Client: How does a binder grip a helical surface where aromatic rings and small nonpolar side chains lie among positive charges? My target is a DUF6455 domain-containing protein from Salibaculum, possibly just one domain of it.

The target sequence: MTKLGDTREHYWLMLGMARARGVDLGQAMKDGRLSAPDYAEMVTACRSCTQPGACRKLLDSHASLATGPGYCVNQDKLSALAE

My starting 79-residue minibinder: SVFETIIEVVKIMKEVVKNDPEDADELLDIAPNILYNAKHEFAKNRKFFDKEEEKAFEELLKELEELIELLKKIREELR

Modelled complex:
């Protein structure tokens, strides 16, 4: 049975990845570029990722990332928000 | 549902600010926008919500309002 990953773990990974990519999620919401449904979809998308350990190690070793890892389900969304 | 996911996030935010009160400013940029958007989505789609979804929405509103009041109090104490 396949189930989504832990919400608390993945929420922190999502926030960390956004920070590393230079994306301010709060500002995006304030500016109307990110809705509450979009925010919830990003959390759920991150929970579908099967590589939370690799993500955590990457974020622990890098303060910033010019591009996200290829396995990040939110890669396209974060790239769009970074523009 | 979207509301159920957001409720989990709000509960995490309450835990975060208890452990790191300095995060209150960042969460005050996020939480009010979540509340506004949730009210907007419910108002636009209320005919499609059954009683359980309405209950989830009411729970979300309660949790978000409590979080925002908590964040404001923490921010005042840090000034």
């Amino acid at each position: 049975m396949t189930k989504l990953g832990d919400t608390r773990e993945h929420y922190w990974l999502m926030l960390g990845m956004a920070r590393a990519r230079g994306v301010d999620l709060g500002q995006a919401m304030k500016d109307g570029r990110l809705s509450a449904p979009d925010y919830a979809e990003m959390v759920t998308a991150c929970r579908s990722c099967t590589q939370p350990g690799a993500c955590r190690k990457l974020l622990d070793s890098h303060a910033s990332l010019a591009t996200g890892p290829g396995y990040c389900v939110n890669q396209d969304k974060l790239s769009a928000l970074a523009e | 549902s979207v509301f159920e996911t957001i409720i989990e996030v709000v509960k995490i935010m309450k835990e975060v600010v208890k452990n790191d009160p300095e995060d209150a400013d960042e969460l005050l940029d996020i939480a009010p926008n979540i509340l506004y958007n949730a009210k907007h989505e419910f108002a636009k789609n209320r005919k499609f919500f059954d009683k359980e979804e309405e209950k989830a929405f009411e729970e979300l509103l309660k949790e978000l309002e409590e979080l925002i009041e908590l964040l404001k109090k923490i921010r005042e104490e840090l000034r």

Consultant: In principle, it covers the greasy parts while leaving each charge water or a partner. All structures and binding outcomes here are computed predictions, not measurements. Each variant makes swaps in the binder and is compared with the baseline, the best design so far.

Client: Binder Asn33 and Ile34 touch target Met29, and Ile34 also meets target Tyr39. Should I worry about Asn33Leu + Ile34Val?

Consultant: Yes, binding is predicted to worsen, so the starting design stays. No reliable pose emerges. Valine may be too short to fill the space, but either swap could be responsible.

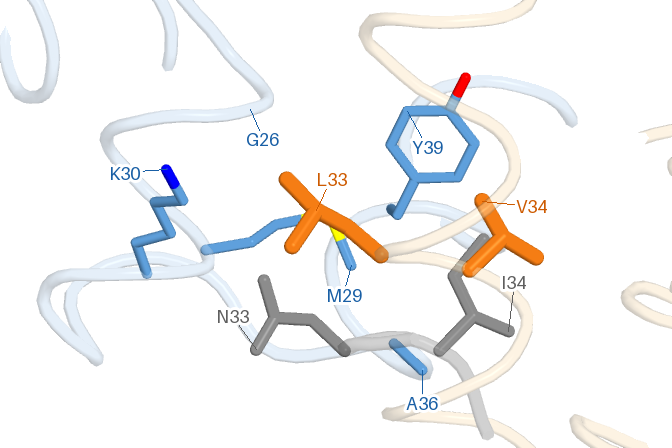
Asn33Leu + Ile34Val near target Met29 and Tyr39, with old side chains gray, new ones orange and target residues blue. These views use one predicted model apiece and draw its polar contacts as dashes; the description keeps to bonds found in a majority of the models.

Client: Binder Val16 rests on target Trp12, and binder Glu41 on target Pro37. Is binding better after Val16Ala + Glu41Tyr?

Consultant: Better, yes, as modelled, and this becomes the baseline. Both keep their partners, while binder Asn37 gains a hydrogen bond to the target's Met29 backbone. Alanine may ease crowding, and aromatic rings often suit proline, but the credit can't be divided.

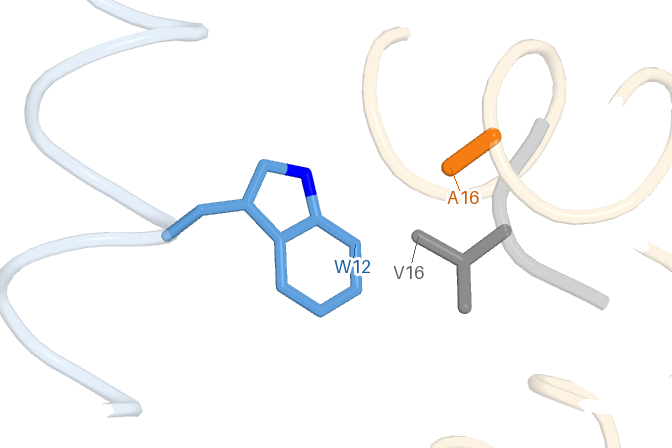
Val16Ala beside target Trp12.

Client: Binder Glu8 hydrogen-bonds to target Thr7, and binder Val9 contacts target Tyr11 and Val43. How does Glu8Phe + Val9Gln affect affinity?

Consultant: The predicted effect is strongly negative, with no dependable placement. Phenylalanine cannot make that hydrogen bond, and glutamine brings an amide into a nonpolar contact. Either could be costly.

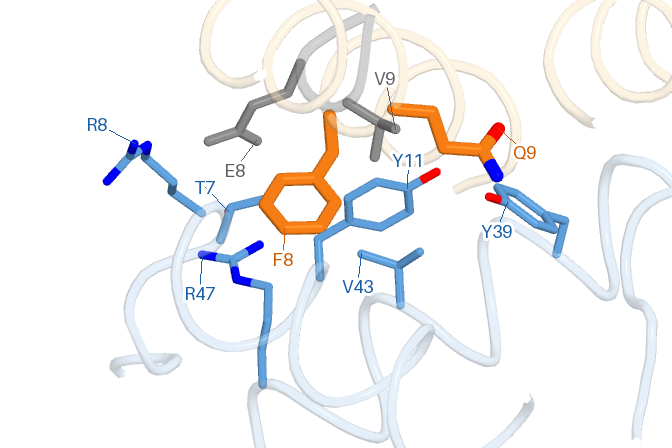
Glu8Phe + Val9Gln laid onto the earlier pose, near target Thr7, Tyr11 and Val43.

Client: Binder Asn19 only grazes target Arg8. With Asn19Asp, is the complex more or less stable?

Consultant: About equally stable in the prediction, so the baseline stands. Aspartate forms a salt bridge with that arginine, but binder Asn33 loses its packing against target Gly26. Competition from water may limit the bridge's worth.

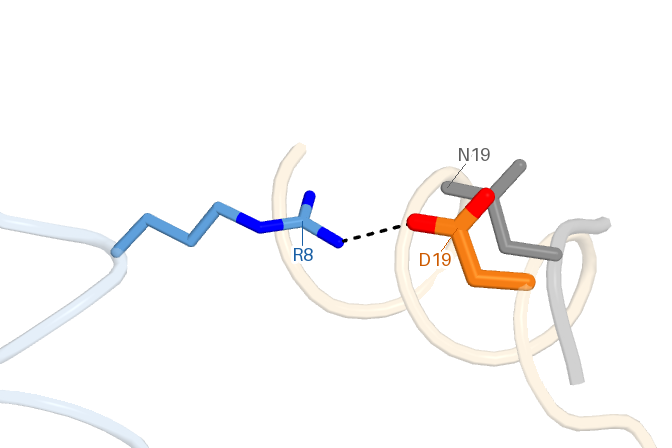
Asn19Asp beside target Arg8.

Client: Binder Asp23, in the loop, brushes target Trp12. Binder Asn37 touches target Met29 and Ala36 and makes that backbone hydrogen bond. Could Asp23Asn + Asn37Leu wreck binding?

Consultant: No, predicted binding holds level, and neither swap is kept. Residue 23 has no lasting contact, while leucine lies against target Met29, Ser35 and Ala36. The hydrogen bond seems replaceable by packing.

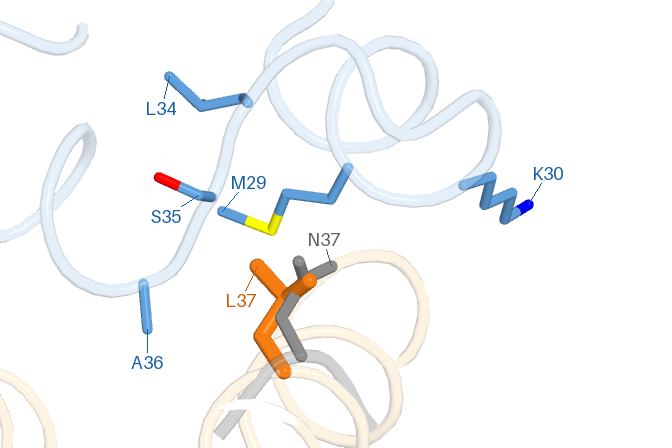
Asn37Leu near target Met29, Ser35 and Ala36.

Client: Take that same Asp23, plus binder Tyr41 on target Pro37. Does Asp23Glu + Tyr41Phe bind better?

Consultant: Not better; computed binding is about unchanged, so the baseline stays. Glutamate reaches target Trp12 and pairs with target Arg19, while phenylalanine keeps the proline contact, suggesting the hydroxyl is dispensable. Losses elsewhere, including binder Ile30 against target Leu15, may offset the gains.

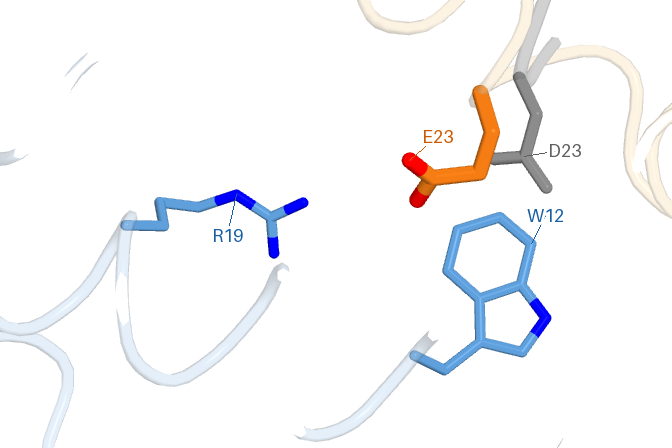
Asp23Glu with target Trp12 and Arg19.

Client: Binder Asn19 and Ala38 hardly reach target Arg8 and Ala36, respectively. Is the effect of Asn19Asp + Ala38Met positive, negative or null?

Consultant: Essentially null for predicted affinity, and neither is adopted. Binder Asp19 and Glu15 both bridge to the arginine. Methionine meets target Ala36 as binder Ile6 leaves it, perhaps merely trading contacts.

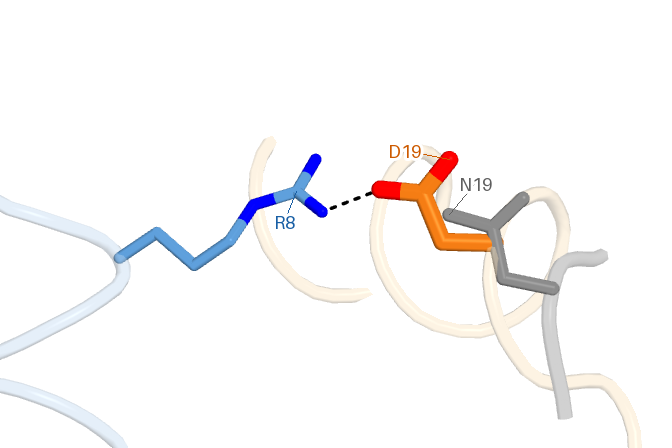
Asn19Asp next to target Arg8.

Client: Binder Met13 and Ala16 lie against target Tyr11 and Trp12, respectively. Would Met13Arg + Ala16Asp make the complex more or less stable?

Consultant: Far less stable, by prediction, and the binder finds no convincing position. Both swaps put charges against the aromatic patch, where shedding their water is probably expensive.

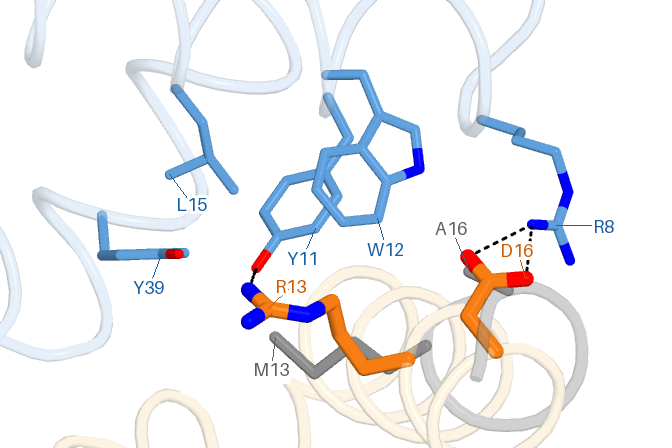
Met13Arg + Ala16Asp near target Tyr11 and Trp12.

Client: Binder Ile12 touches target Thr7 and Arg8, and binder Ile34 touches target Met29 and Tyr39. Should Ile12Phe + Ile34Phe worry me?

Consultant: Yes, binding is expected to weaken. Both rings keep those partners, and Phe34 adds target Ala36, so the contacts don't explain it. One or both rings may be too bulky.

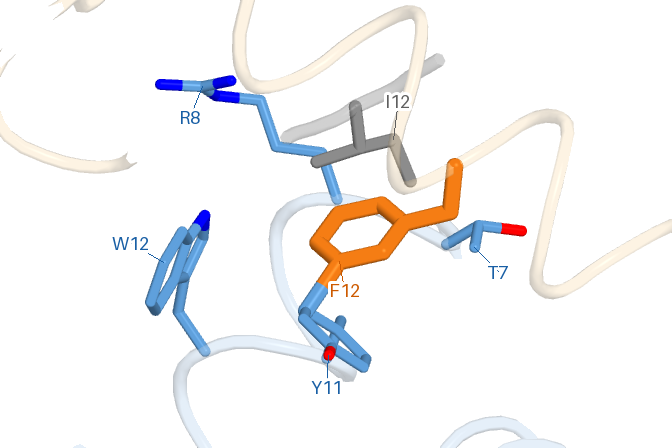
Ile12Phe among target Thr7, Arg8, Tyr11 and Trp12.

Client: Binder Ile6 covers target Ala36 and Ala40, while binder Asp29 skims target Gly26. Is binding better after Ile6Ala + Asp29Glu, or not?

Consultant: It's predicted to be worse, with a pose too uncertain to read. Small target alanines may need a larger side chain to reach them, though Ile6Ala isn't tested alone.

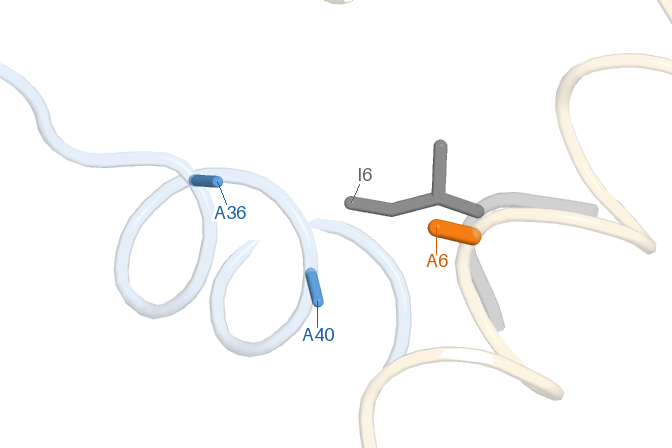
Ile6Ala laid onto the earlier pose, facing target Ala36 and Ala40.

Client: Back to binder Asp23, near target Trp12, and binder Asn37, on target Met29 and Ala36. What is the effect of Asp23His + Asn37Ala?

Consultant: Positive for modelled affinity, and both join the baseline. Histidine settles against the tryptophan, and alanine keeps both partners without the hydrogen bond. Binder Val2 and Tyr41 also gain target Ala36. Ring packing, a closer fit or both may help.

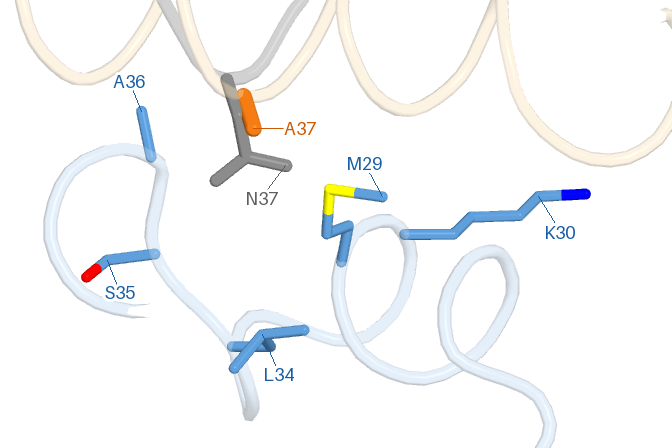
Asn37Ala near target Met29 and Ala36.

Client: Binder Ile12 sits on target Thr7 and Arg8, and binder Ala37 on target Met29 and Ala36. How stable is the complex with Ile12Gln + Ala37Leu?

Consultant: Much less stable, the prediction says, with no trustworthy arrangement. Leucine at 37 is tolerated in an earlier variant, so suspicion falls on the polar glutamine, although the baseline has since changed.

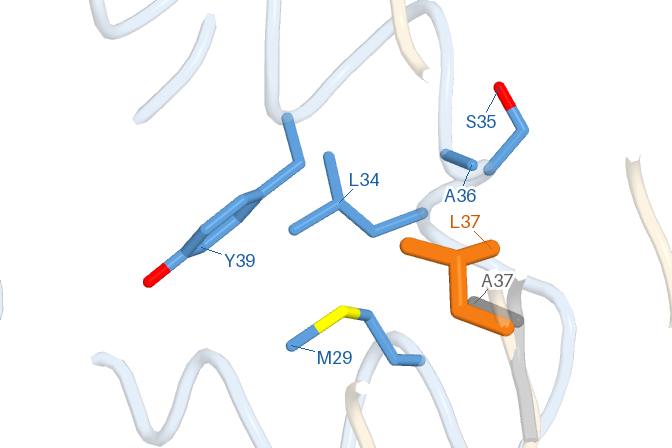
Ala37Leu laid onto the earlier pose, near target Met29, Ala36 and Tyr39.

Client: Binder Asn33 touches target Gly26 and Met29, hydrogen-bonding to the glycine's backbone. Might Asn33Ile hurt binding?

Consultant: Yes, predicted binding drops. Isoleucine keeps both neighbours but cannot make the side-chain hydrogen bond, and binder Ile6, Ile30 and Ala37 lose contacts. The amide probably helps seat the second helix, which would also fit the variant containing Asn33Leu.

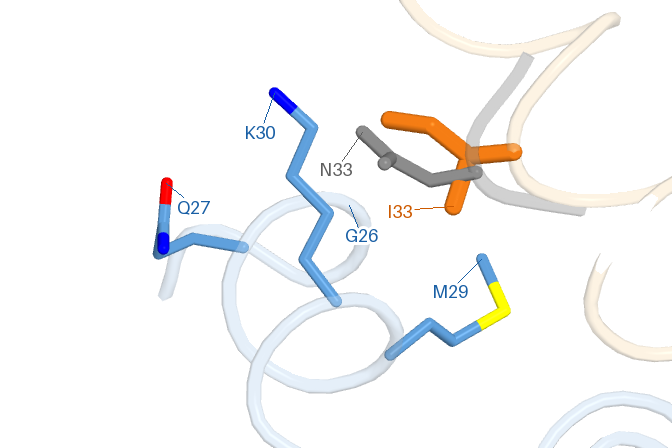
Asn33Ile beside target Gly26 and Met29.

Client: Binder Ile34 still meets target Met29 and Tyr39. Is Ile34Leu any better?

Consultant: Better in predicted binding, yes, and it becomes the baseline. Leucine adds target Ala36. On the first helix, binder Ile6 gains target Pro37 and binder Val9 gains target Tyr39 and Ala40, while binder Val2 and Thr5 lose contacts. Phenylalanine reaches target Ala36 too, so leucine's shape probably matters more than that extra contact.

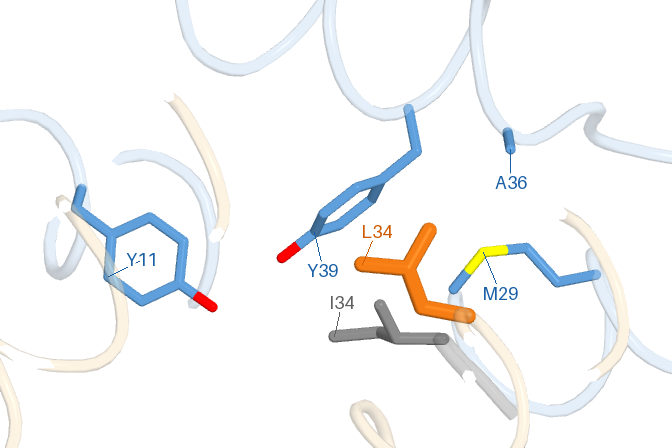
Ile34Leu among target Met29, Ala36 and Tyr39.

Client: Binder Glu15 scarcely meets target Arg8, and binder Ile30 nestles against target Leu15 and Tyr39. Which way does Glu15Asp + Ile30Tyr move affinity?

Consultant: Sharply downward, as computed. Aspartate bridges to the arginine, but the new tyrosine keeps only target Leu15, and binder Ile6 and Val9 lose their recent gains. An oversized ring is a plausible, unproven cause.

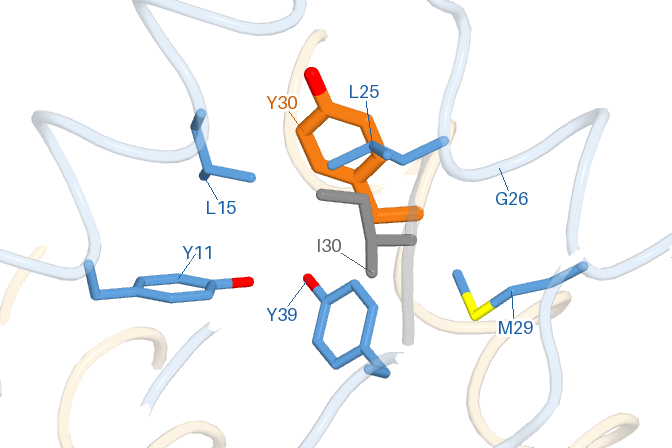
Ile30Tyr near target Leu15 and Tyr39.

Client: Binder Leu27 spans target Tyr11 and Trp12, while binder Asp29 just brushes target Gly26. Is the complex more or less stable with Leu27Arg + Asp29Leu?

Consultant: Less stable in the model. Arginine keeps only the tryptophan, the new leucine finds no steady partner, and the binder shifts. A charge probably serves this aromatic patch poorly.

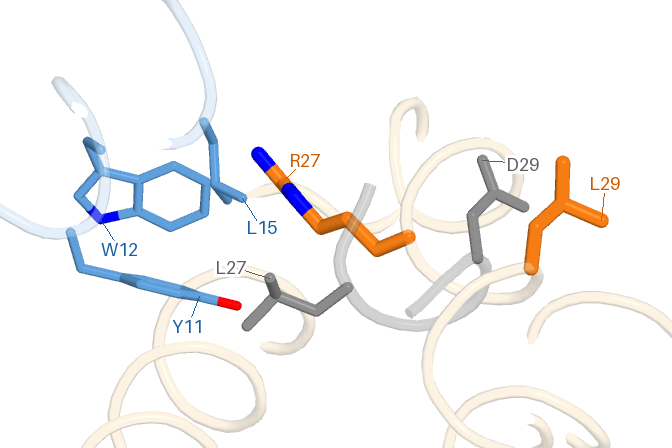
Leu27Arg + Asp29Leu with target Tyr11, Trp12 and Leu15.

Client: Binder Asn19 now rests against target Arg8. Is Asn19Asp a risk on this baseline?

Consultant: No, it seems to leave predicted binding alone, and it isn't kept. Binder Asp19 gains a salt bridge to that arginine as binder Asp20 loses its own, so one apparently replaces the other.

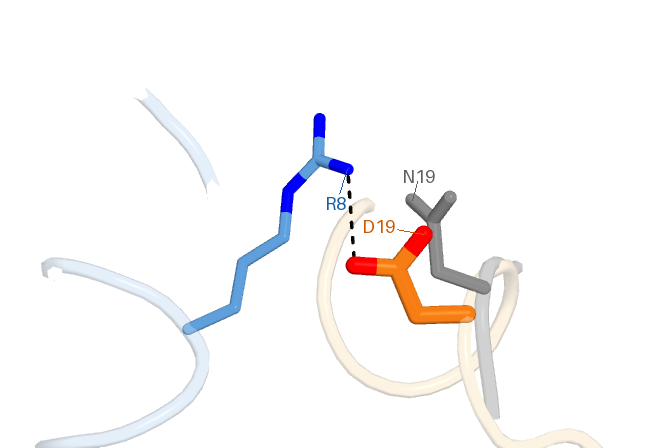
Asn19Asp alongside target Arg8.

Client: Besides that salt bridge to target Arg8, the binder's loop residue Asp20 hydrogen-bonds to target Trp12. Does Asp20Arg improve binding?

Consultant: No, it's expected to be worse. The new arginine holds no consistent contact with the target. Reversing the charge removes both polar links and probably adds repulsion from target Arg8.

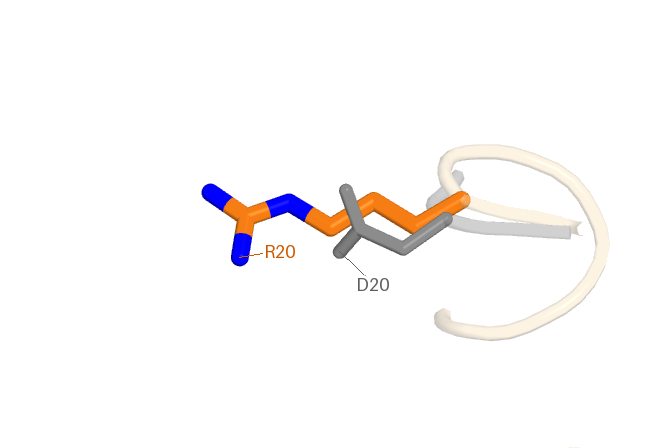
Asp20Arg with the old binder laid onto the new pose and no target residue close enough to draw.

Client: Binder Glu26 touches target Leu15 and pairs with target Arg19, while binder Leu27 covers target Tyr11 and Trp12. Is Glu26Asp + Leu27Arg positive, negative or null?

Consultant: Negative for predicted affinity. The shorter aspartate keeps the salt bridge but loses target Leu15, and arginine again loses target Tyr11 as the pose moves. That repetition points toward Leu27Arg without isolating it.

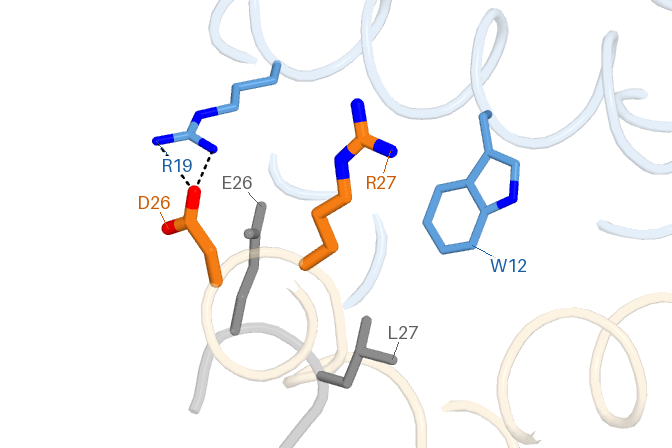
Glu26Asp + Leu27Arg near target Trp12 and Arg19, with the old binder laid onto the new pose.

Client: Which design comes out best overall?

Consultant: The one carrying Val16Ala + Asp23His + Ile34Leu + Asn37Ala + Glu41Tyr. Its predicted binding is far better than the start's, and its interface is modelled with confidence.

Its sequence: SVFETIIEVVKIMKEAVKNDPEHADELLDIAPNLLYAAKHYFAKNRKFFDKEEEKAFEELLKELEELIELLKKIREELR

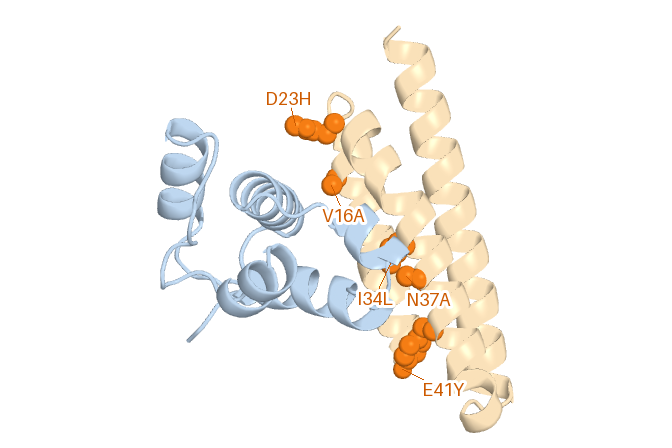
The final complex, with the target pale blue, the binder pale orange and side chains that differ from the start as orange spheres.

Client: So what does this target want from a binder?

Consultant: The predictions favor a closely fitted nonpolar face. On the binder's first helix, Ile6 and Val9 cover the target helix running through Ala36 and Val43, while binder Ile12, Met13 and a small Ala16 meet target Tyr11 and Trp12. On the second, medium aliphatic side chains at 27, 30 and 34 cover target Tyr11, Trp12, Leu15, Met29 and Tyr39, with leucine preferred at 34. Alanine at 37 and rings at 23 and 41 also suit, though their evidence, like that for Ala16, comes from paired swaps.

They also favor specific polar partners: binder Asp20 for target Arg8 and Trp12, and binder Asn33 for the target's Gly26 backbone. Binder Glu26 already pairs with target Arg19, and extra salt bridges bring no clear predicted gain. The changes to avoid appear to be charged or polar groups in the nonpolar core, large rings at 12, 30 or 34, a shortened side chain at 6, a positive charge at 20 and loss of the amide at 33.